User: The target is a VOC domain-containing protein from Streptomyces, possibly just one domain of it: MSNPATHGEIHAKDADALQRFYTAAFGWEVQDVVDGAYHVLADPDADRGILHVGVGRAPQDRAGHLTFYVEVDDPAAVLEQIERLGGRTVRPPARMGTGPTLALFEDPEGHVIGLVERH

The starting binder is a nanobody, numbered sequentially along its chain: QVQLQESGGGLVQPGGSLRLSCAASGRIYNIIAMSWFRQAPGKEREFVAVALGPGGLTFYADSVQGRFTVSRDDAKNTVYLQMNSLKPEDTAVYYCAIEQLTEELEVREYWGQGTQVTVSS

Where does it sit?

Expert: It covers target strands bearing Tyr69, Arg91, Met96, Leu102 and Val116, and a loop from Gly64 to Phe68. All structures and outcomes here are computed, not measured, with each swap judged by how a predicted interface responds.

User: Each step alters the binder's running best. What about Leu52 to Met in CDR2 and Val107 to Thr in CDR3? Leu52 touches target Tyr69, Leu102 and Val116; Val107 touches target Arg91.

Expert: The pair is predicted to impair binding. Thr107 keeps its contact, but Met52 loses target Val116, perhaps loosening the hydrophobic fit.

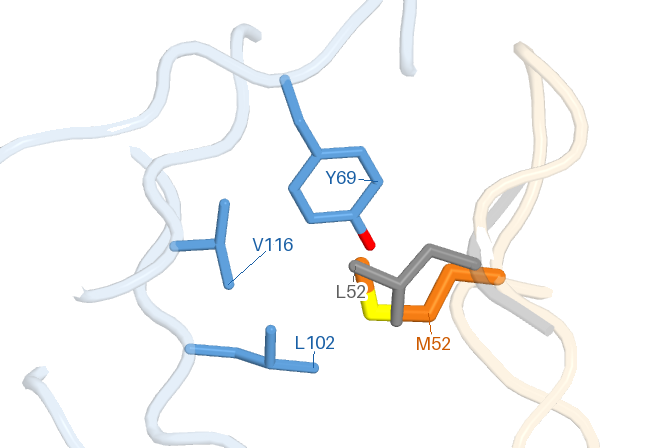
Leu52 to Met near target Tyr69, Leu102 and Val116, with the old side chain gray, the new orange and the target blue. These views use one predicted model apiece and draw its polar contacts as dashes; some don't hold up in repeat predictions, and the text doesn't count them.

User: Pro54 to Tyr and Leu101 to Ser? Pro54 rests on target Leu66 and Thr67, Leu101 on target Leu104 and Val112.

Expert: This comes out far behind in the prediction, with no reliable placement. Tyrosine may crowd the loop, while serine gives up nonpolar surface.

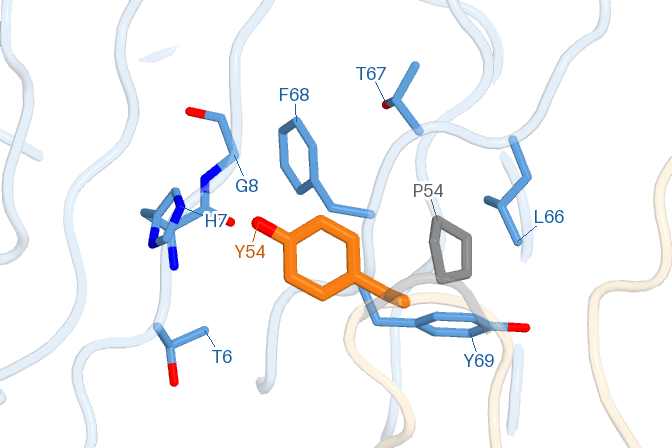
Pro54 to Tyr, overlaid on the earlier pose, near target Leu66 to Tyr69.

User: Tyr29 to Ser in CDR1? The tyrosine only grazes target Ala63.

Expert: It is predicted to improve binding and becomes the running best. Ser29 makes no lasting target contact, so the contacts leave the gain unexplained.

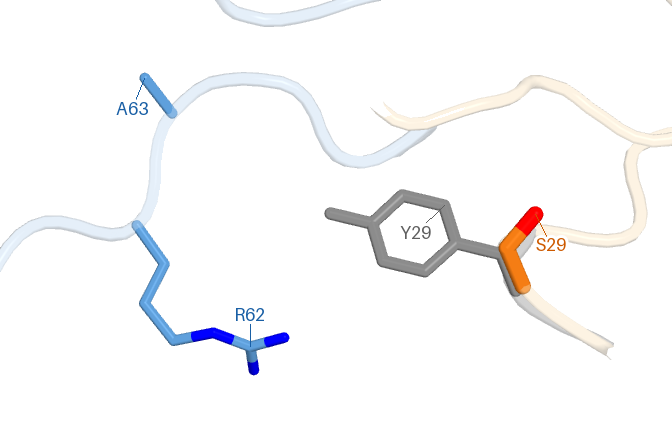
Tyr29 to Ser near target Arg62 and Ala63.

User: Val50 to Trp and Glu99 to Asp? Val50 lies against target Met96 and Pro100; Glu99 forms a salt bridge with target Arg91.

Expert: Predicted binding is greatly impaired, and the pose is uncertain. Tryptophan may be too large, or aspartate too short for the bridge.

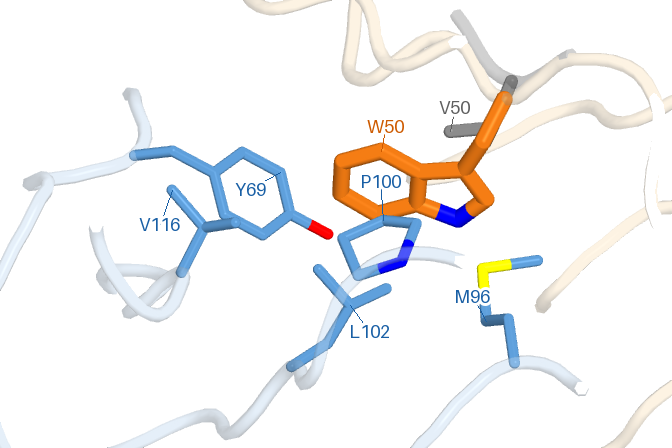
Val50 to Trp, overlaid on the earlier pose, near target Met96 and Pro100.

User: Ser35 to Ala, Pro54 to Gly and Leu101 to Gly? Ser35 brushes target Met96, Pro54 meets target Leu66 and Thr67, and Leu101 now touches target Val112.

Expert: The trio falls far behind, with no dependable pose predicted. The glycines remove packing surface and probably make both loops floppier.

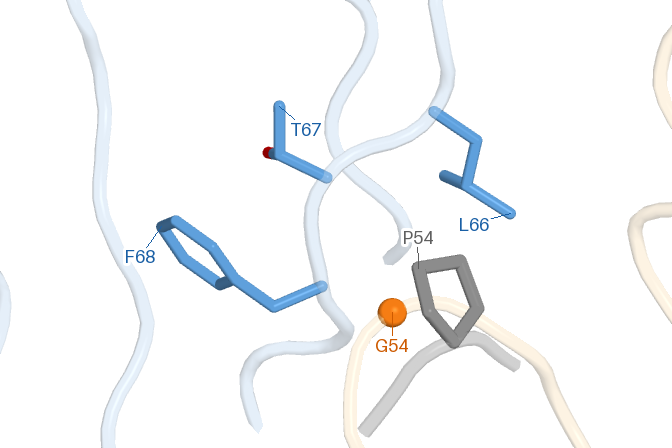
Pro54 to Gly, overlaid on the earlier pose, near target Leu66, Thr67 and Phe68.

User: Leu52 to Val, Gly55 to Asn and Leu101 to Tyr? The leucines touch the target as before; Gly55 has no regular partner.

Expert: Together they are predicted to impair binding severely. Asn55 gains a hydrogen bond to target Tyr69's backbone, and Tyr101 adds target Gly64 and Val90. But Val52 loses target Val116, which may outweigh those additions.

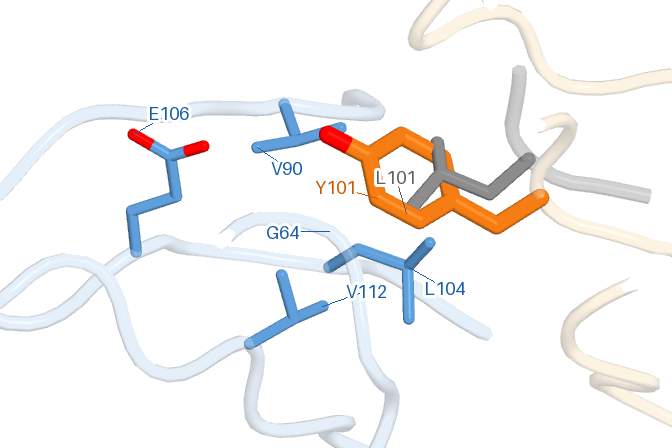
Leu101 to Tyr near target Gly64, Val90 and Val112.

User: And the untethered Gly55 to His, alone?

Expert: Predicted binding is about unchanged, so the running best stands. His55 only skims target His7, suggesting room here but little to gain.

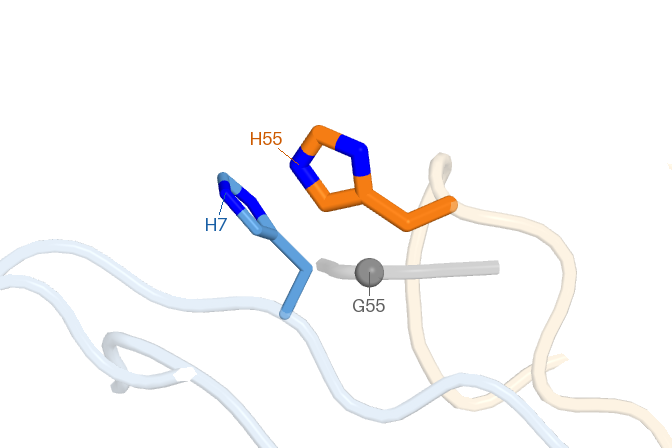
Gly55 to His near target His7.

User: Leu52 to Ile with Pro54 to Tyr, at the target's Tyr69 patch and Leu66 loop respectively?

Expert: The prediction puts this far behind. Ile52 misses target Val116, Tyr54 finds no stable contact, and binder Ile32 loses target Leu66 and its backbone hydrogen bond to target Tyr69. The disturbance seems to spread into CDR1.

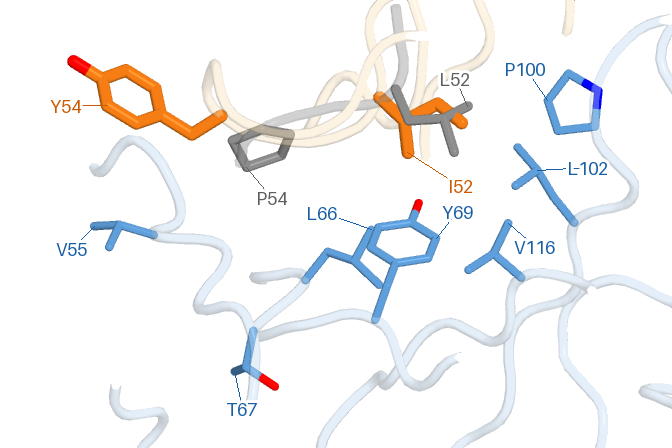
Leu52 to Ile and Pro54 to Tyr near target Leu66, Tyr69 and Val116.

User: Val50 to Tyr and Gly55 to Tyr? Of these, only Val50 has steady partners, target Met96 and Pro100.

Expert: A large loss of binding is predicted, without a trustworthy pose. Since position 55 tolerates histidine, crowding at 50 is the likelier cause, though untested alone.

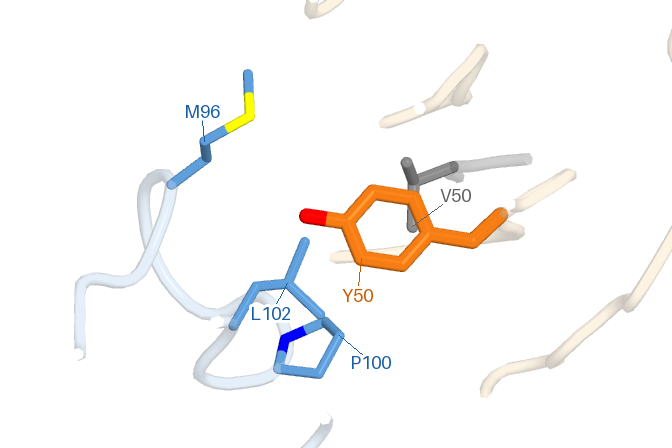
Val50 to Tyr near target Met96, Pro100 and Leu102.

User: Ser35 to Lys, Val50 to Phe and Gly55 to Ala? Ser35 and Val50 both border target Met96, while Gly55 is free.

Expert: These come out far behind in the prediction. Lys35 and Phe50 keep the old contacts and Ala55 grazes target Tyr69, but binder Leu52 loses target Val116. The extra bulk may prop the surfaces apart.

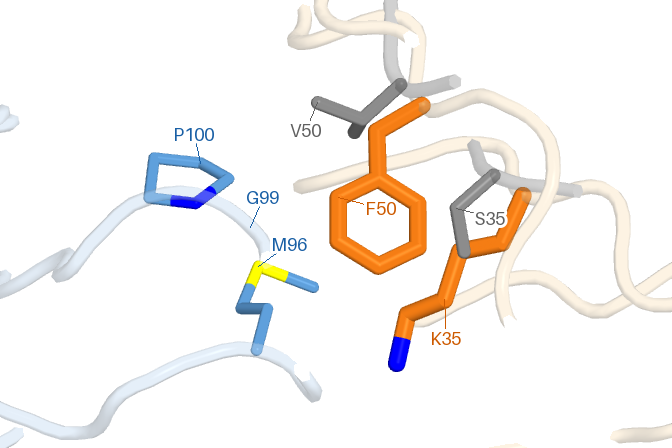
Val50 to Phe and Ser35 to Lys near target Met96, Gly99 and Pro100.

User: Leu52 to Asn, Gly53 to Leu and Leu105 to Met? Leu52 occupies its usual patch, Gly53 brushes target Leu66 and Tyr69, and Leu105 touches target Val90 and Glu106.

Expert: This is predicted to impair binding heavily, and no convincing pose emerges. Polar asparagine probably suits the hydrophobic patch poorly, and position 53 may lack room.

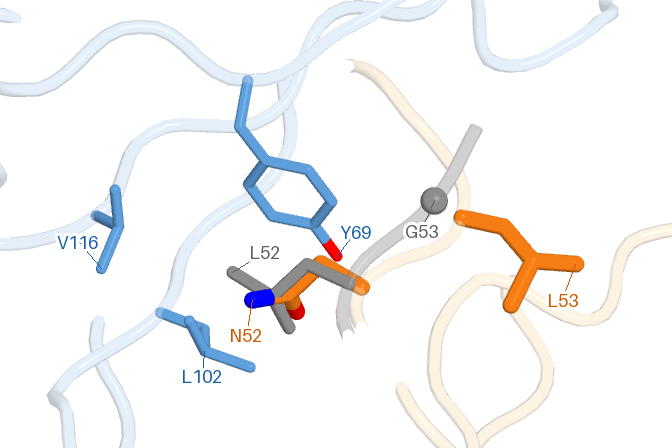
Leu52 to Asn and Gly53 to Leu, overlaid on the earlier pose, near target Tyr69, Leu102 and Val116.

User: Leu52 to Tyr, Gly53 to Arg and Leu57 to Tyr? All adjoin target Tyr69, and Leu57 also skims target Glu71 and Val116.

Expert: The prediction places this far behind, its pose unresolved. So much added bulk plausibly overfills the space around target Tyr69.

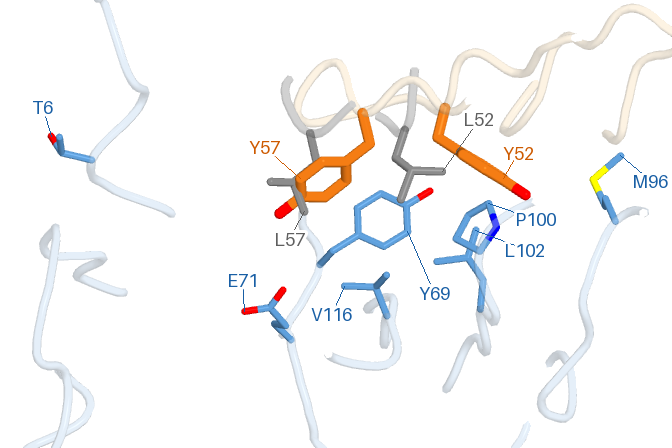
Leu52 to Tyr and Leu57 to Tyr near target Tyr69, Glu71 and Val116.

User: Asn30 to Asp and Val107 to Ile? Asn30 now only brushes target Gly64, His65 and Leu66; Val107 rests on target Arg91.

Expert: The pair comes out ahead in the prediction and is carried forward. Asp30 hydrogen-bonds to target His65 and Leu66's backbone, Ile107 stays on target Arg91, and binder Pro54 adds target Phe68 and Tyr69. The carboxylate may anchor the loop, though neither swap is isolated.

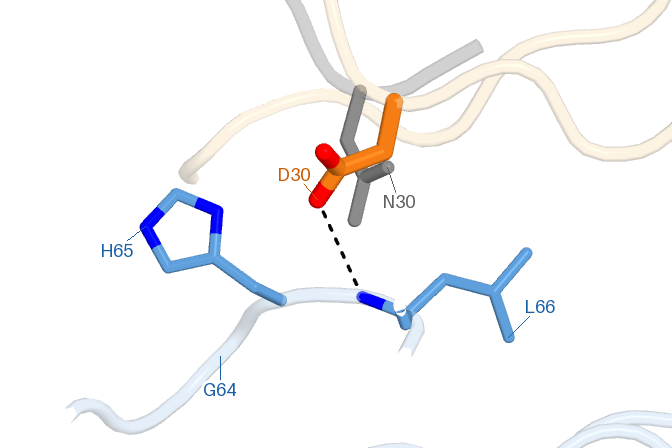
Asn30 to Asp near target Gly64, His65 and Leu66.

User: Ser29, which has no steady partner, to Phe?

Expert: It is predicted to impair binding. Phe29 finds no partner either, while binder Asp30 loses packing against target Leu66, and Pro54 against target Tyr69. A ring here may shift neighbouring residues.

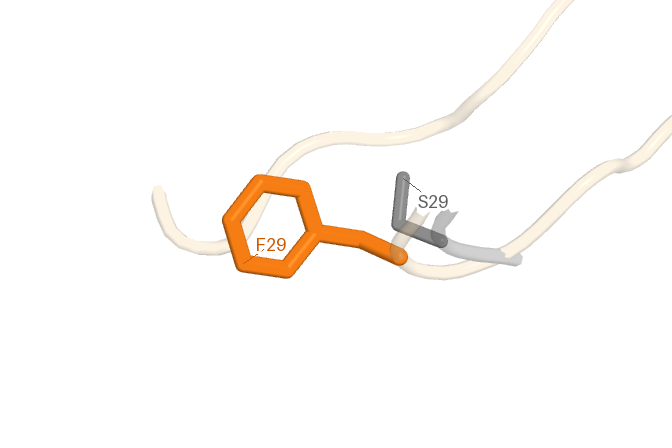
Ser29 to Phe, with no target residue near enough to draw.

User: Ile32 to Val, Glu104 to Lys and Leu105 to Val? Ile32 touches target Leu104 and bonds through its backbone to target Tyr69. Binder Glu104 is free, and Leu105 now meets target Gly64 and Val90.

Expert: These are predicted to improve binding, giving a new running best. Val32 keeps its contacts, Lys104 stays free, Val105 touches target Val90 and Glu106, and binder Leu101 gains target Leu66. Smaller side chains may seat better, but the credit cannot be divided.

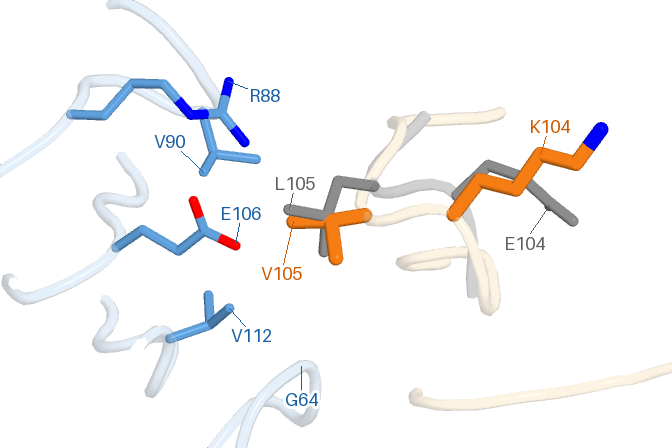
Leu105 to Val and Glu104 to Lys near target Val90 and Glu106.

User: Leu52 to Ile alone, against target Tyr69, Leu102 and Val116?

Expert: It comes out behind in the prediction. Ile52 loses target Val116, and binder Pro54 loses target Thr67, Phe68 and Tyr69. The isomers are similarly hydrophobic, so shape probably decides it: isoleucine branches closer to the backbone.

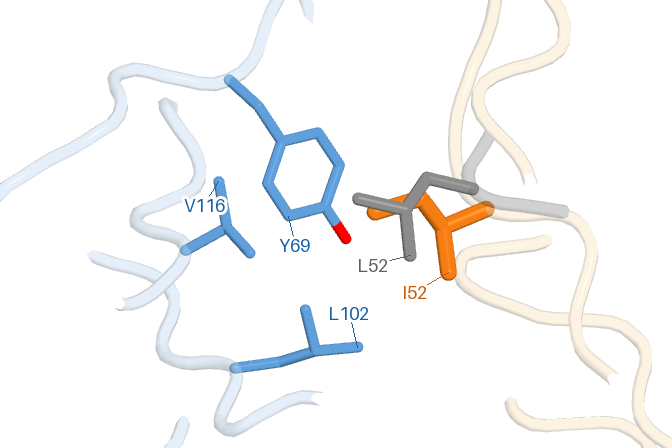
Leu52 to Ile near target Tyr69, Leu102 and Val116.

User: Val32 to Ile and Pro54 to Gly? Val32 contacts target Tyr69 and Leu104; Pro54 spans target Leu66 to Tyr69.

Expert: Predicted binding is impaired. Ile32 keeps the same partners, but Gly54 hardly reaches its own, so losing the proline ring is a plausible cause.

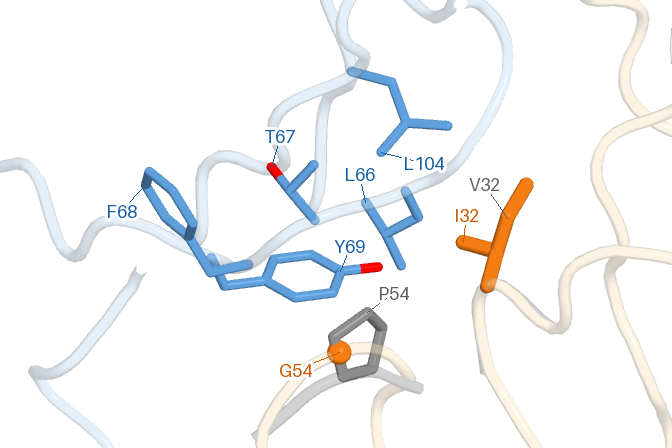
Pro54 to Gly and Val32 to Ile near target Leu66 to Tyr69 and Leu104.

User: Which design is best overall?

Expert: The one carrying Ser29, Asp30, Val32, Lys104, Val105 and Ile107. It is predicted to bind far better than the start, with moderate confidence in its interface.

Its sequence is: QVQLQESGGGLVQPGGSLRLSCAASGRISDIVAMSWFRQAPGKEREFVAVALGPGGLTFYADSVQGRFTVSRDDAKNTVYLQMNSLKPEDTAVYYCAIEQLTEKVEIREYWGQGTQVTVSS

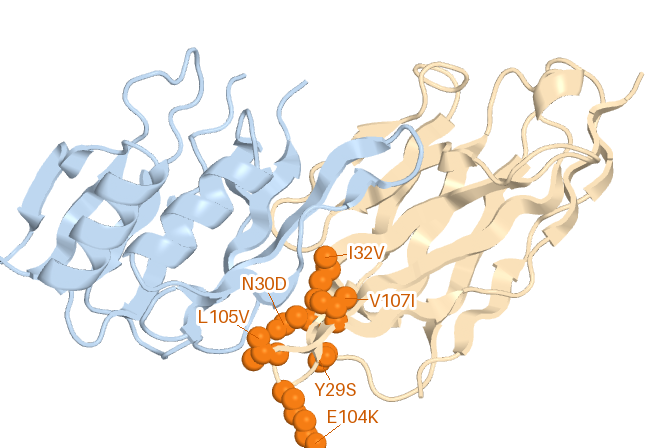
The final complex, target pale blue and binder pale orange, with changed side chains as orange spheres.

User: What does this target want from a binder?

Expert: The predictions favor close nonpolar packing. The clearest preference is leucine at binder position 52, reaching target Tyr69, Leu102 and Val116. Binder Phe37, Phe47, Val50 and Phe59 cover the target's Met96 to Pro100 stretch, and Pro54 fits its Leu66 loop. In CDR3, aliphatic Leu101, Val105 and Ile107 cover the area around target Val112 and Val90.

The favored polar anchors are binder Asp30 at target His65, Val32's backbone at target Tyr69, and Glu99 at target Arg91.

The predictions argue against aromatics at binder position 29, where serine does better, and against replacing Leu52. Rings at 50, bulk at 53 and replacements for Pro54 or Leu101 also look unfavorable, though those appear only alongside other swaps.